# Fitting a minibinder to a Malassezia Roadblock/LAMTOR2 protein

The surface this binder covers combines one face of a helix, several beta strands and nearby loops, with nonpolar side chains lying among polar and charged ones. It belongs to a Roadblock/LAMTOR2 domain-containing protein from Malassezia, possibly shown here as a single domain. The 72-residue minibinder meets it with its first and third helices.

Target sequence: MASAVPRPGEAPDEAVQILAHLTQHRQVRGCVTLTTDGRVLWSGGAAFVAGEGEATDALERVVQFVRDMLDVVTRHVDEVEADDELSLLRVRTKKYELLVTPSQKYVLVVMQEPGSG

Starting binder: GVTESDKVNAIIELYAPFRILKRENPEELSEEEMIRRGKKALKEKFGFSDSEIEELSSQIEEAYRLFRALFQ

Folding the sequences together gives this model.
Amino acid sequence: MASAVPRPGEAPDEAVQILAHLTQHRQVRGCVTLTTDGRVLWSGGAAFVAGEGEATDALERVVQFVRDMLDVVTRHVDEVEADDELSLLRVRTKKYELLVTPSQKYVLVVMQEPGSG
Amino acid sequence: GVTESDKVNAIIELYAPFRILKRENPEELSEEEMIRRGKKALKEKFGFSDSEIEELSSQIEEAYRLFRALFQ
Repeated sequence: MASAVPRPGEAPDEAVQILAHLTQHRQVRGCVTLTTDGRVLWSGGAAFVAGEGEATDALERVVQFVRDMLDVVTRHVDEVEADDELSLLRVRTKKYELLVTPSQKYVLVVMQEPGSG
Repeated sequence: GVTESDKVNAIIELYAPFRILKRENPEELSEEEMIRRGKKALKEKFGFSDSEIEELSSQIEEAYRLFRALFQ
């Protein structure tokens, strides 16, 4: 068993358990937790983690996409209305949907099927 | 009715309300109170009915616990 206390830069144990449970929903392809500077703390789900625990190419591409989107959005959101902050970024494409929610310490990213209907 | 997408979205959609509640209540509200206010936020802001909130109860609880874990 690894250390019971999270190392610096690791997602808290409770968060990992909930995120793993979130990936069990059938429309969820994967989840990733990033630091605010874009480093991966945890990833899960078939889209992001291969059978031997290796990060997939999709994880790297999604993380880079999320980093670029957040970089642009967070620089400008308070220019639209002062003292505002991004709470949720939702991207729906023909093939997937990303749900991105930043906090002061982390960024939660969920990749799911593009709408159930 | 509540879709599977609604269940995942409930977890994510509650992040902003929980951030606001934590910022406005530095003495920290109890888990029960945070969950109660999360349910209220879903009803008021996103149009969920009482029965839909009931169906989402476990997801709302998970959302709060995830929020708490990521904020600590």

Nothing here is measured: structures and binding effects alike come from computer predictions. Every change is made in the binder, and each trial is compared with the parent sequence, the best design up to that point.

## 1. What comes of Ile11→Phe + Phe71→Asn?

Ile11, in the first helix, only grazes target Leu22, while Phe71, at the end of the third, rests on target Ser103. Predicted affinity rises, and this becomes the parent sequence. Phe11 reaches target Ile18 and Leu22, and Asn71 hydrogen-bonds to Ser103 and the Gln104 backbone. Each seems to suit its surroundings, a ring on a nonpolar patch and an amide by a polar loop, but their shares cannot be separated.

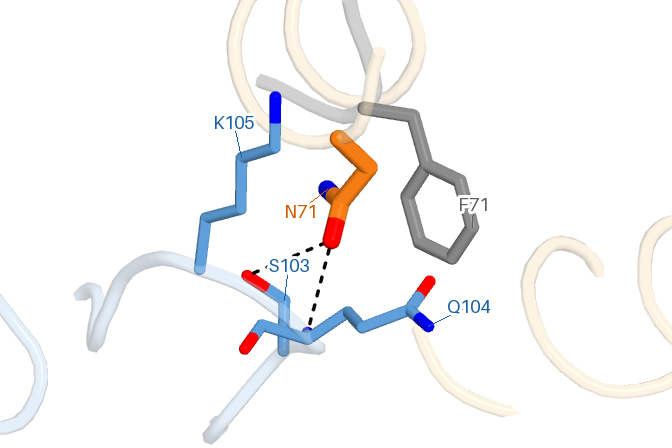
Phe71→Asn near target Ser103, Gln104 and Lys105, with the old side chain gray, the new one orange and target residues blue. Only one of the repeated predictions is pictured each time, with dashes for its possible hydrogen bonds; the description keeps to bonds found in a majority of the models.

## 2. How does Ala69→Ile + Leu70→Phe fare?

In the third helix, Ala69 touches target Ala15, and Leu70 touches target Tyr106. The modelled interaction gets stronger, so both changes carry forward. Ile69 spreads over target Pro12, Glu14 and Ala15. Phe70 meets Thr33 as well as Tyr106, and its backbone bonds to Ser103 and Lys105. Together the larger side chains probably bury more surface, although Asn71 loses its Ser103 bond.

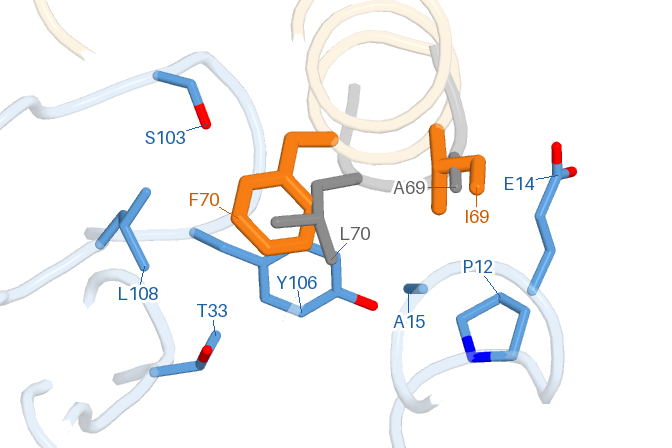
Leu70→Phe and Ala69→Ile with target Pro12, Glu14, Ala15, Thr33, Ser103 and Tyr106.

## 3. What does Lys7→Gly + Phe70→Leu do?

Lys7, in the first helix, lies against target His25, and Phe70 against target Thr33 and Tyr106. Predicted affinity falls sharply, and the parent sequence stays. Gly7 makes no lasting contact, while Leu70 keeps only Tyr106 and loses the backbone bonds. Glycine may also loosen the helix, but this pair alone cannot assign the blame.

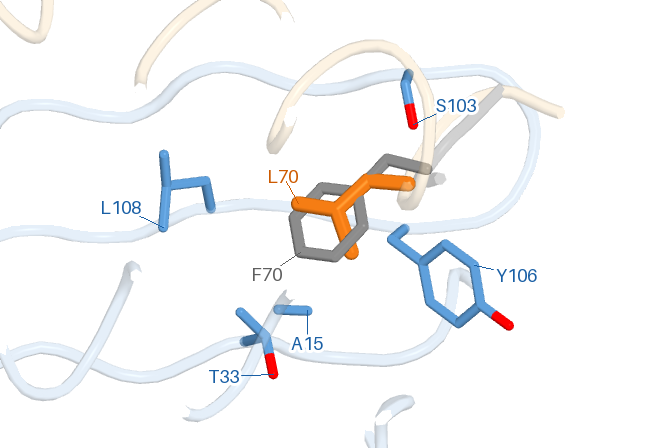
Phe70→Leu among target Ala15, Thr33, Ser103, Tyr106 and Leu108.

## 4. What follows from Arg19→Trp + Arg68→Glu?

Arg19 hydrogen-bonds to the backbone of target Leu86 and Pro102, and Arg68 forms a salt bridge with target Glu14. Predicted affinity is about level, and neither change is kept. Trp19 settles against target Ser103 and Gln104, while Glu68 has no steady partner. New packing, including binder Phe11 and Tyr15 on target Leu108, may offset the lost polar links.

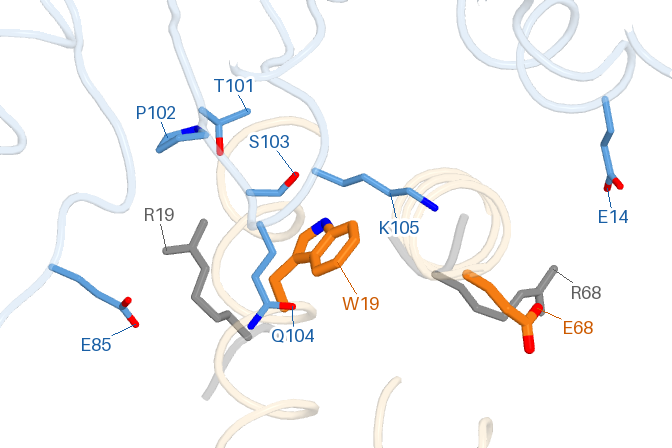
Arg19→Trp and Arg68→Glu with target Glu14, Glu85, Pro102, Ser103 and Gln104.

## 5. Where does Glu4→Arg + Phe70→Ile lead?

Near the start of the first helix, Glu4 hydrogen-bonds to target His25 and, through its backbone, to Gln27. Phe70 sits on target Thr33 and Tyr106. The variant is a far poorer predicted binder and is dropped. The model cannot place it reliably, so its contacts are unknown. Arginine cannot accept a hydrogen bond as glutamate's side chain does, and branched isoleucine may fit poorly, but both explanations are conjecture.

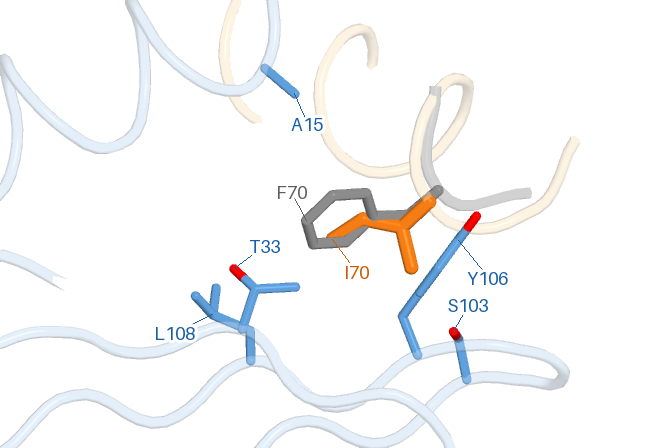
Phe70→Ile with target Ala15, Thr33, Ser103, Tyr106 and Leu108.

## 6. What is the effect of Asn9→Phe + Glu62→Asp?

Asn9 hydrogen-bonds to target Arg90. Glu62, in the third helix, touches target Ile18 and bonds to His21. The modelled interaction gets weaker, leaving the parent sequence in place. Phe9 merely brushes Arg90, and the shorter Asp62 keeps Ile18 but misses His21. Binder Glu13 also loses its salt bridge to Arg90, so the cost plausibly comes from several missing polar links.

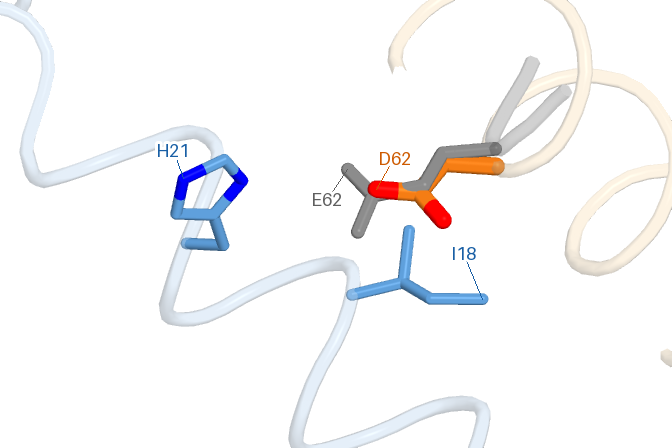
Glu62→Asp beside target Ile18 and His21.

## 7. How does Glu13→Lys + Arg19→Asn turn out?

Both sit in the first helix, Glu13 pairing with target Arg90 and Arg19 bonding to the backbone of target Leu86 and Pro102. Predicted affinity falls steeply, and the pair is discarded. Lys13 puts a positive charge beside Arg90, while Asn19 just touches Ser103. Since position 19 gave up its bonds without net cost in trial 4, repulsion is the likelier cause.

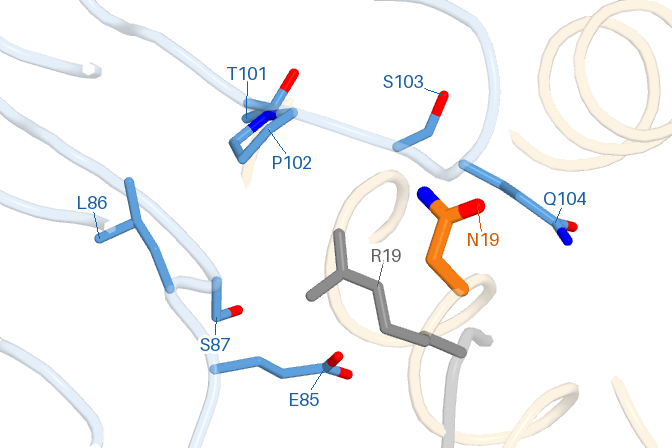
Arg19→Asn near target Glu85, Leu86, Pro102 and Ser103.

## 8. What happens with Arg23→Glu + Leu66→Phe?

Arg23, in the first helix, forms a salt bridge with target Glu85. Leu66, in the third, nestles against target Ala15, Ile18 and Leu19. This is a much poorer predicted binder and goes no further. Glu23 now faces a like charge. Phe66 adds target Leu108 to its contacts, but binder Arg68 loses its salt bridge and Phe70 its backbone bonds. Repulsion, crowding by the ring, or both could be responsible.

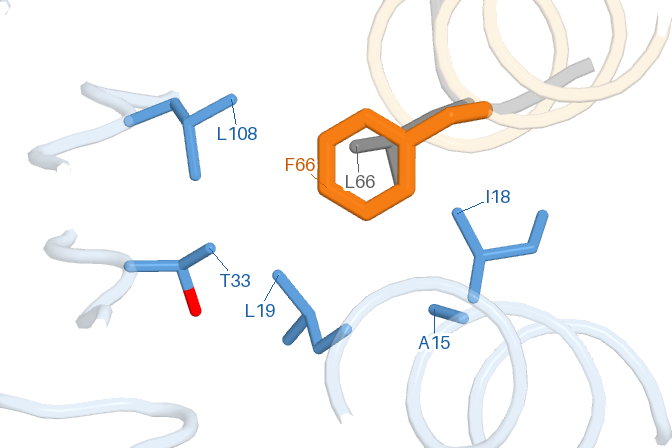
Leu66→Phe among target Ala15, Ile18, Leu19, Thr33 and Leu108.

## 9. What results from Glu4→Pro + Asn71→Ser?

Glu4 bonds to target His25 and Gln27, while Asn71 touches target Ser103 and Gln104 and bonds to the latter's backbone. The modelled interaction gets far weaker, and the parent sequence stands. Pro4 holds no steady contact, and Ser71 hardly reaches Gln104. Proline lacks both a carboxylate and a backbone NH, and serine is short, so both ends of the binder probably lose their hold.

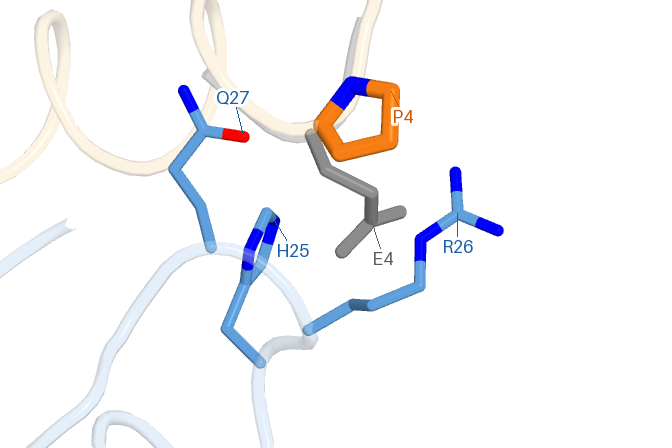
Glu4→Pro beside target His25, Arg26 and Gln27.

## 10. What about Lys7→Gly + Phe11→Ile?

One helical turn apart, Lys7 covers target His25 and Phe11 covers target Ile18 and Leu22. Predicted affinity falls a long way, so neither change survives. Gly7 loses His25, Ile11 only skims Leu22, and binder Glu4 lets go of His25 and Gln27. Removing neighboring side chain bulk seems to loosen this whole stretch from the target helix.

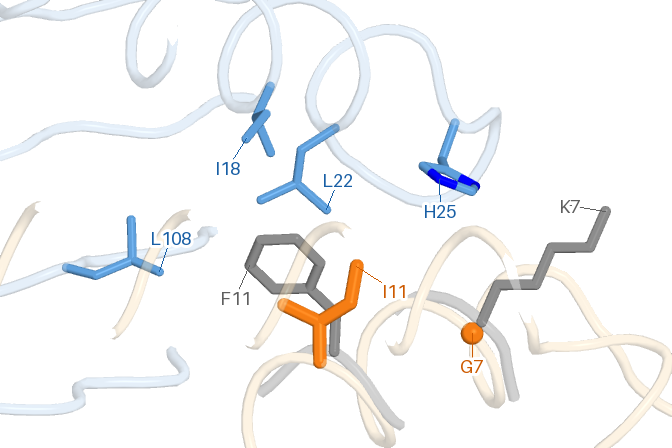
Phe11→Ile and Lys7→Gly with target Ile18, Leu22, His25 and Leu108.

## 11. How does Phe46→Met + Phe70→Leu compare?

Phe46, in the second helix, has no regular target contact, whereas Phe70 meets target Thr33 and Tyr106. Predicted affinity is essentially unchanged, and the parent sequence is retained. Met46 also stays off the target, and Leu70 again keeps only Tyr106, while binder Ser5 and Asn9 gain bonds to the target Ser116 backbone. Leucine looks tolerable at 70, which points to Lys7→Gly as the main problem in trial 3.

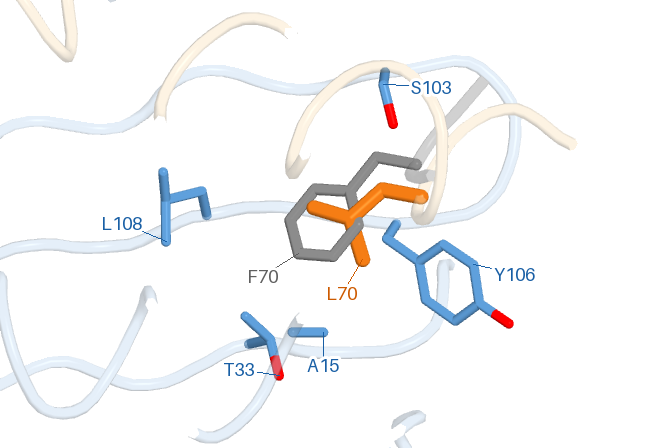
Phe70→Leu near target Ala15, Thr33, Ser103, Tyr106 and Leu108.

## 12. What does Val8→Lys + Phe70→Tyr + Gln72→Leu bring?

Val8 tucks against target Leu22, His25 and Val28, and Phe70 against Thr33 and Tyr106. The terminal Gln72 bonds through its backbone to target Lys105. The result is a far poorer predicted binder, which is set aside. No dependable binding arrangement emerges. Forcing charged lysine into valine's largely nonpolar niche is a plausible cause, though the other two changes cannot be cleared.

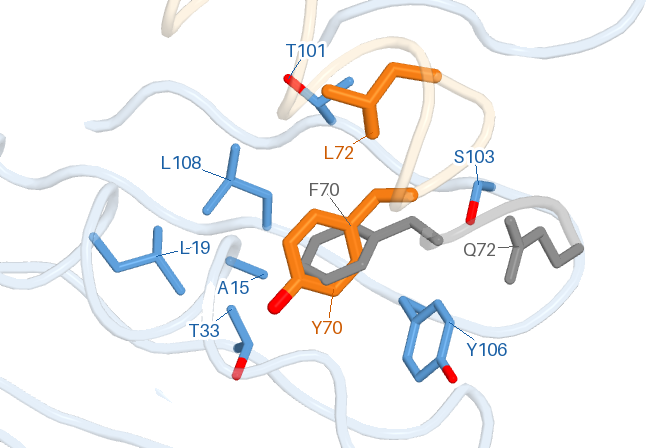
Phe70→Tyr and Gln72→Leu, with target residues including Ala15, Thr33, Ser103 and Tyr106.

## 13. What comes of Glu4→Phe + Lys7→Gln?

Both residues engage target His25, Glu4 by a hydrogen bond and Lys7 by packing, and the Glu4 backbone also bonds to target Gln27. The modelled interaction gets much weaker, and the changes are abandoned. Phe4 finds no stable contact and Gln7 scarcely meets His25. Along with earlier changes at these positions, this suggests that the hold on the histidine matters.

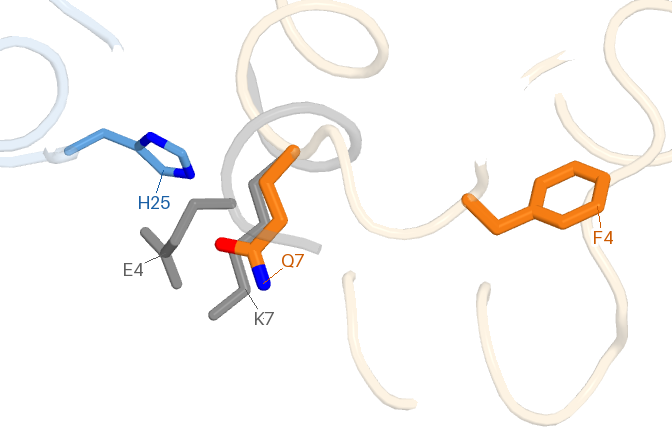
Glu4→Phe and Lys7→Gln by target His25, with the old binder laid onto the new pose.

## 14. Where does Ile12→Val + Arg19→Lys + Ser58→Ile lead?

Ile12 lies on target strand residues Leu99, Leu108 and Val110, plus Leu88. Arg19 bonds to the backbone of target Leu86 and Pro102, and Ser58, in the third helix, has no steady partner. Predicted affinity rises, making this the new parent sequence. Val12 touches Leu99 and Thr101, Lys19 keeps only the Leu86 bond, and Ile58 brushes target His21. These contacts do not explain the gain, and no single change can be credited.

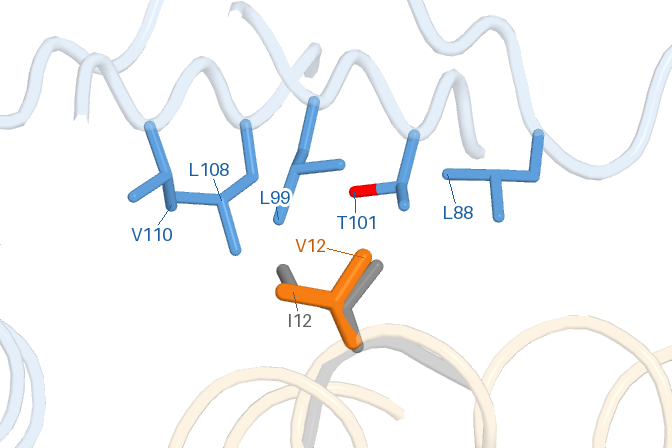
Ile12→Val over target Leu88, Leu99, Thr101, Leu108 and Val110.

## 15. How does Lys19→Phe + Gln59→Asp + Leu66→Val fare?

Lys19 bonds to the target Leu86 backbone, Gln59 grazes target His25, and Leu66 covers target Ala15, Ile18 and Leu19. Predicted affinity falls heavily, and the trio is rejected. Phe19 leans on target Glu85 and Gln104, Asp59 makes no lasting contact, and Val66 reaches only Ile18. Binder Glu62 also loses target His21. Because a ring at 19 was tolerated earlier, thinner packing along the third helix is the stronger suspect.

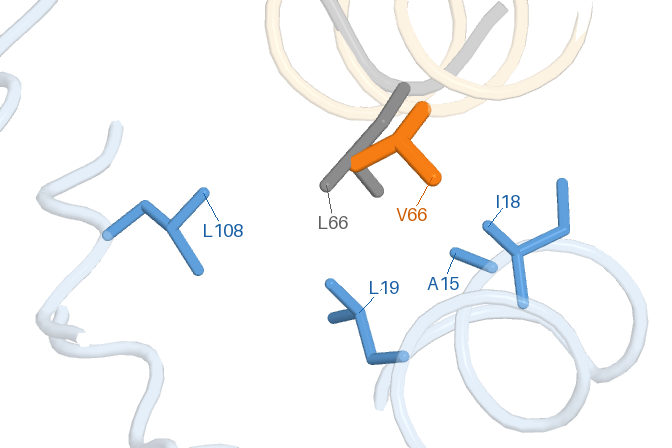
Leu66→Val with target Ala15, Ile18, Leu19 and Leu108.

## 16. What follows from Ala10→Val + Ile20→Val + Arg68→Lys?

Ala10 and Ile20, in the first helix, have no steady target contacts, while Arg68 pairs with target Glu14. The variant is a poorer predicted binder and is not kept. Neither valine engages the target, and Lys68 loses the salt bridge despite keeping its charge. That may contribute, but trial 4 lost the bridge without net harm. Valine's weak preference for helices could also matter.

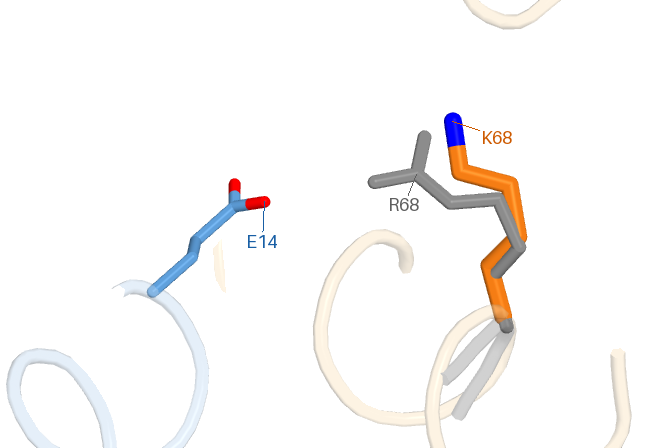
Arg68→Lys beside target Glu14.

## 17. What does Asn9→Tyr + Phe11→Gln do?

In this parent sequence, Asn9 bonds to the target Ser116 backbone, and Phe11 rests on target Ile18, Leu22 and Leu108. The modelled interaction gets far weaker, so the parent sequence remains. Tyr9 lies against target Arg90 and Leu99 and bonds to Glu97, but Gln11 only skims Ile18, Leu22 and His25. Losing the ring from this nonpolar patch probably outweighs anything tyrosine adds.

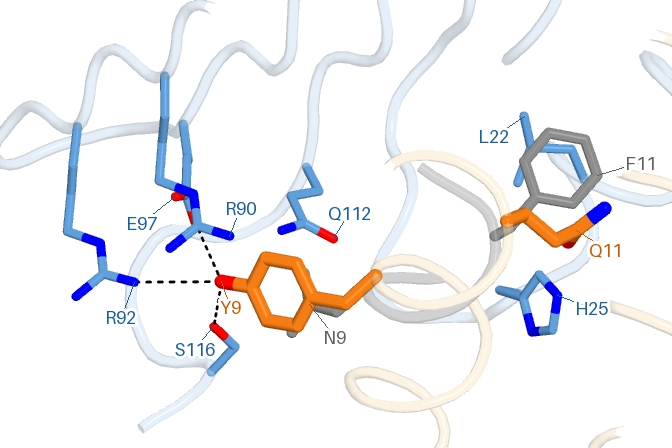
Asn9→Tyr and Phe11→Gln with target Leu22, His25, Arg90, Glu97 and Ser116.

## 18. What happens with Ile20→Val + Gln72→Asn?

Ile20 makes no regular target contact, and Gln72 bonds through its backbone to target Lys105. Predicted affinity holds about steady, and the parent sequence is left as it is. Val20 stays off the target, and Asn72 keeps the bond, as expected for a backbone contact. Ile20→Val is therefore an unlikely cause of the decline in trial 16.

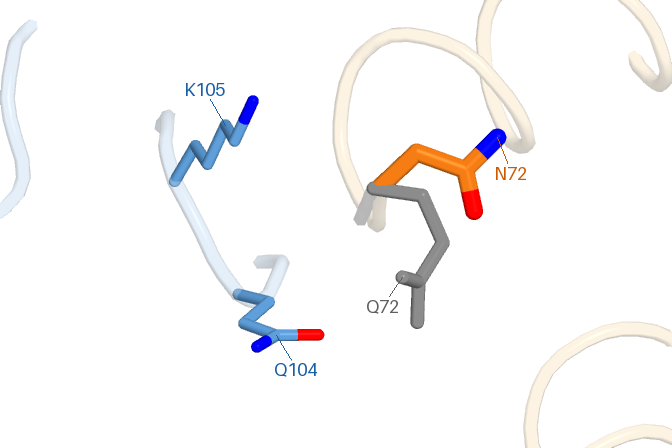
Gln72→Asn next to target Gln104 and Lys105.

## The resulting design and what the target asks for

The best design comes from trial 14. It carries Ile11→Phe + Ile12→Val + Arg19→Lys + Ser58→Ile + Ala69→Ile + Leu70→Phe + Phe71→Asn, and is a far better predicted binder than the start, with a confidently modelled interface.

Final binder: GVTESDKVNAFVELYAPFKILKRENPEELSEEEMIRRGKKALKEKFGFSDSEIEELSIQIEEAYRLFRIFNQ

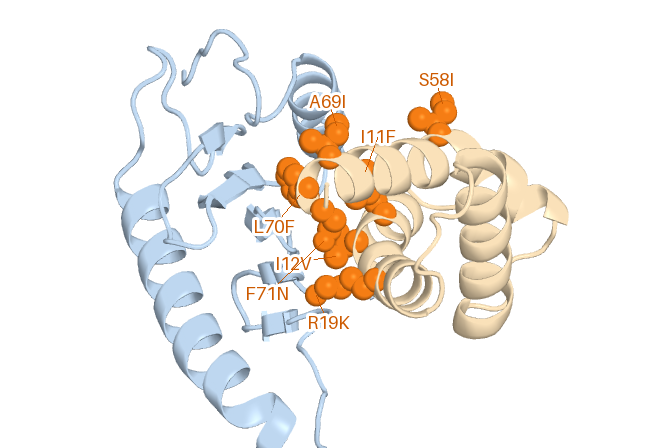
The whole final complex, with the target pale blue, the binder pale orange and side chains that differ from the start as orange spheres.

Because changes came in groups, the lessons for single positions are inferences. The predictions favor a nonpolar center: binder Val8 and Phe11 against target Leu22 and its neighbors, Val12 and Tyr15 on the strands around target Thr101, and Leu66 and Ile69 around target Ala15. At binder position 70, phenylalanine or leucine serves against target Tyr106.

Around this center they favor matched partners: binder Glu4 and Lys7 at target His25, Glu62 at His21, acidic Glu13 at Arg90, basic Arg23 at Glu85, and Asn71 at the Gln104 backbone. Binder positions 19, 20, 46 and 72 appear more forgiving, and the value of the Arg68 salt bridge is uncertain.

They argue against like charges facing target Arg90 or Glu85, replacing binder Glu4, glycine at 7, charged or polar side chains at 8 and 11, and swapping Leu66 for either a shorter side chain or a ring.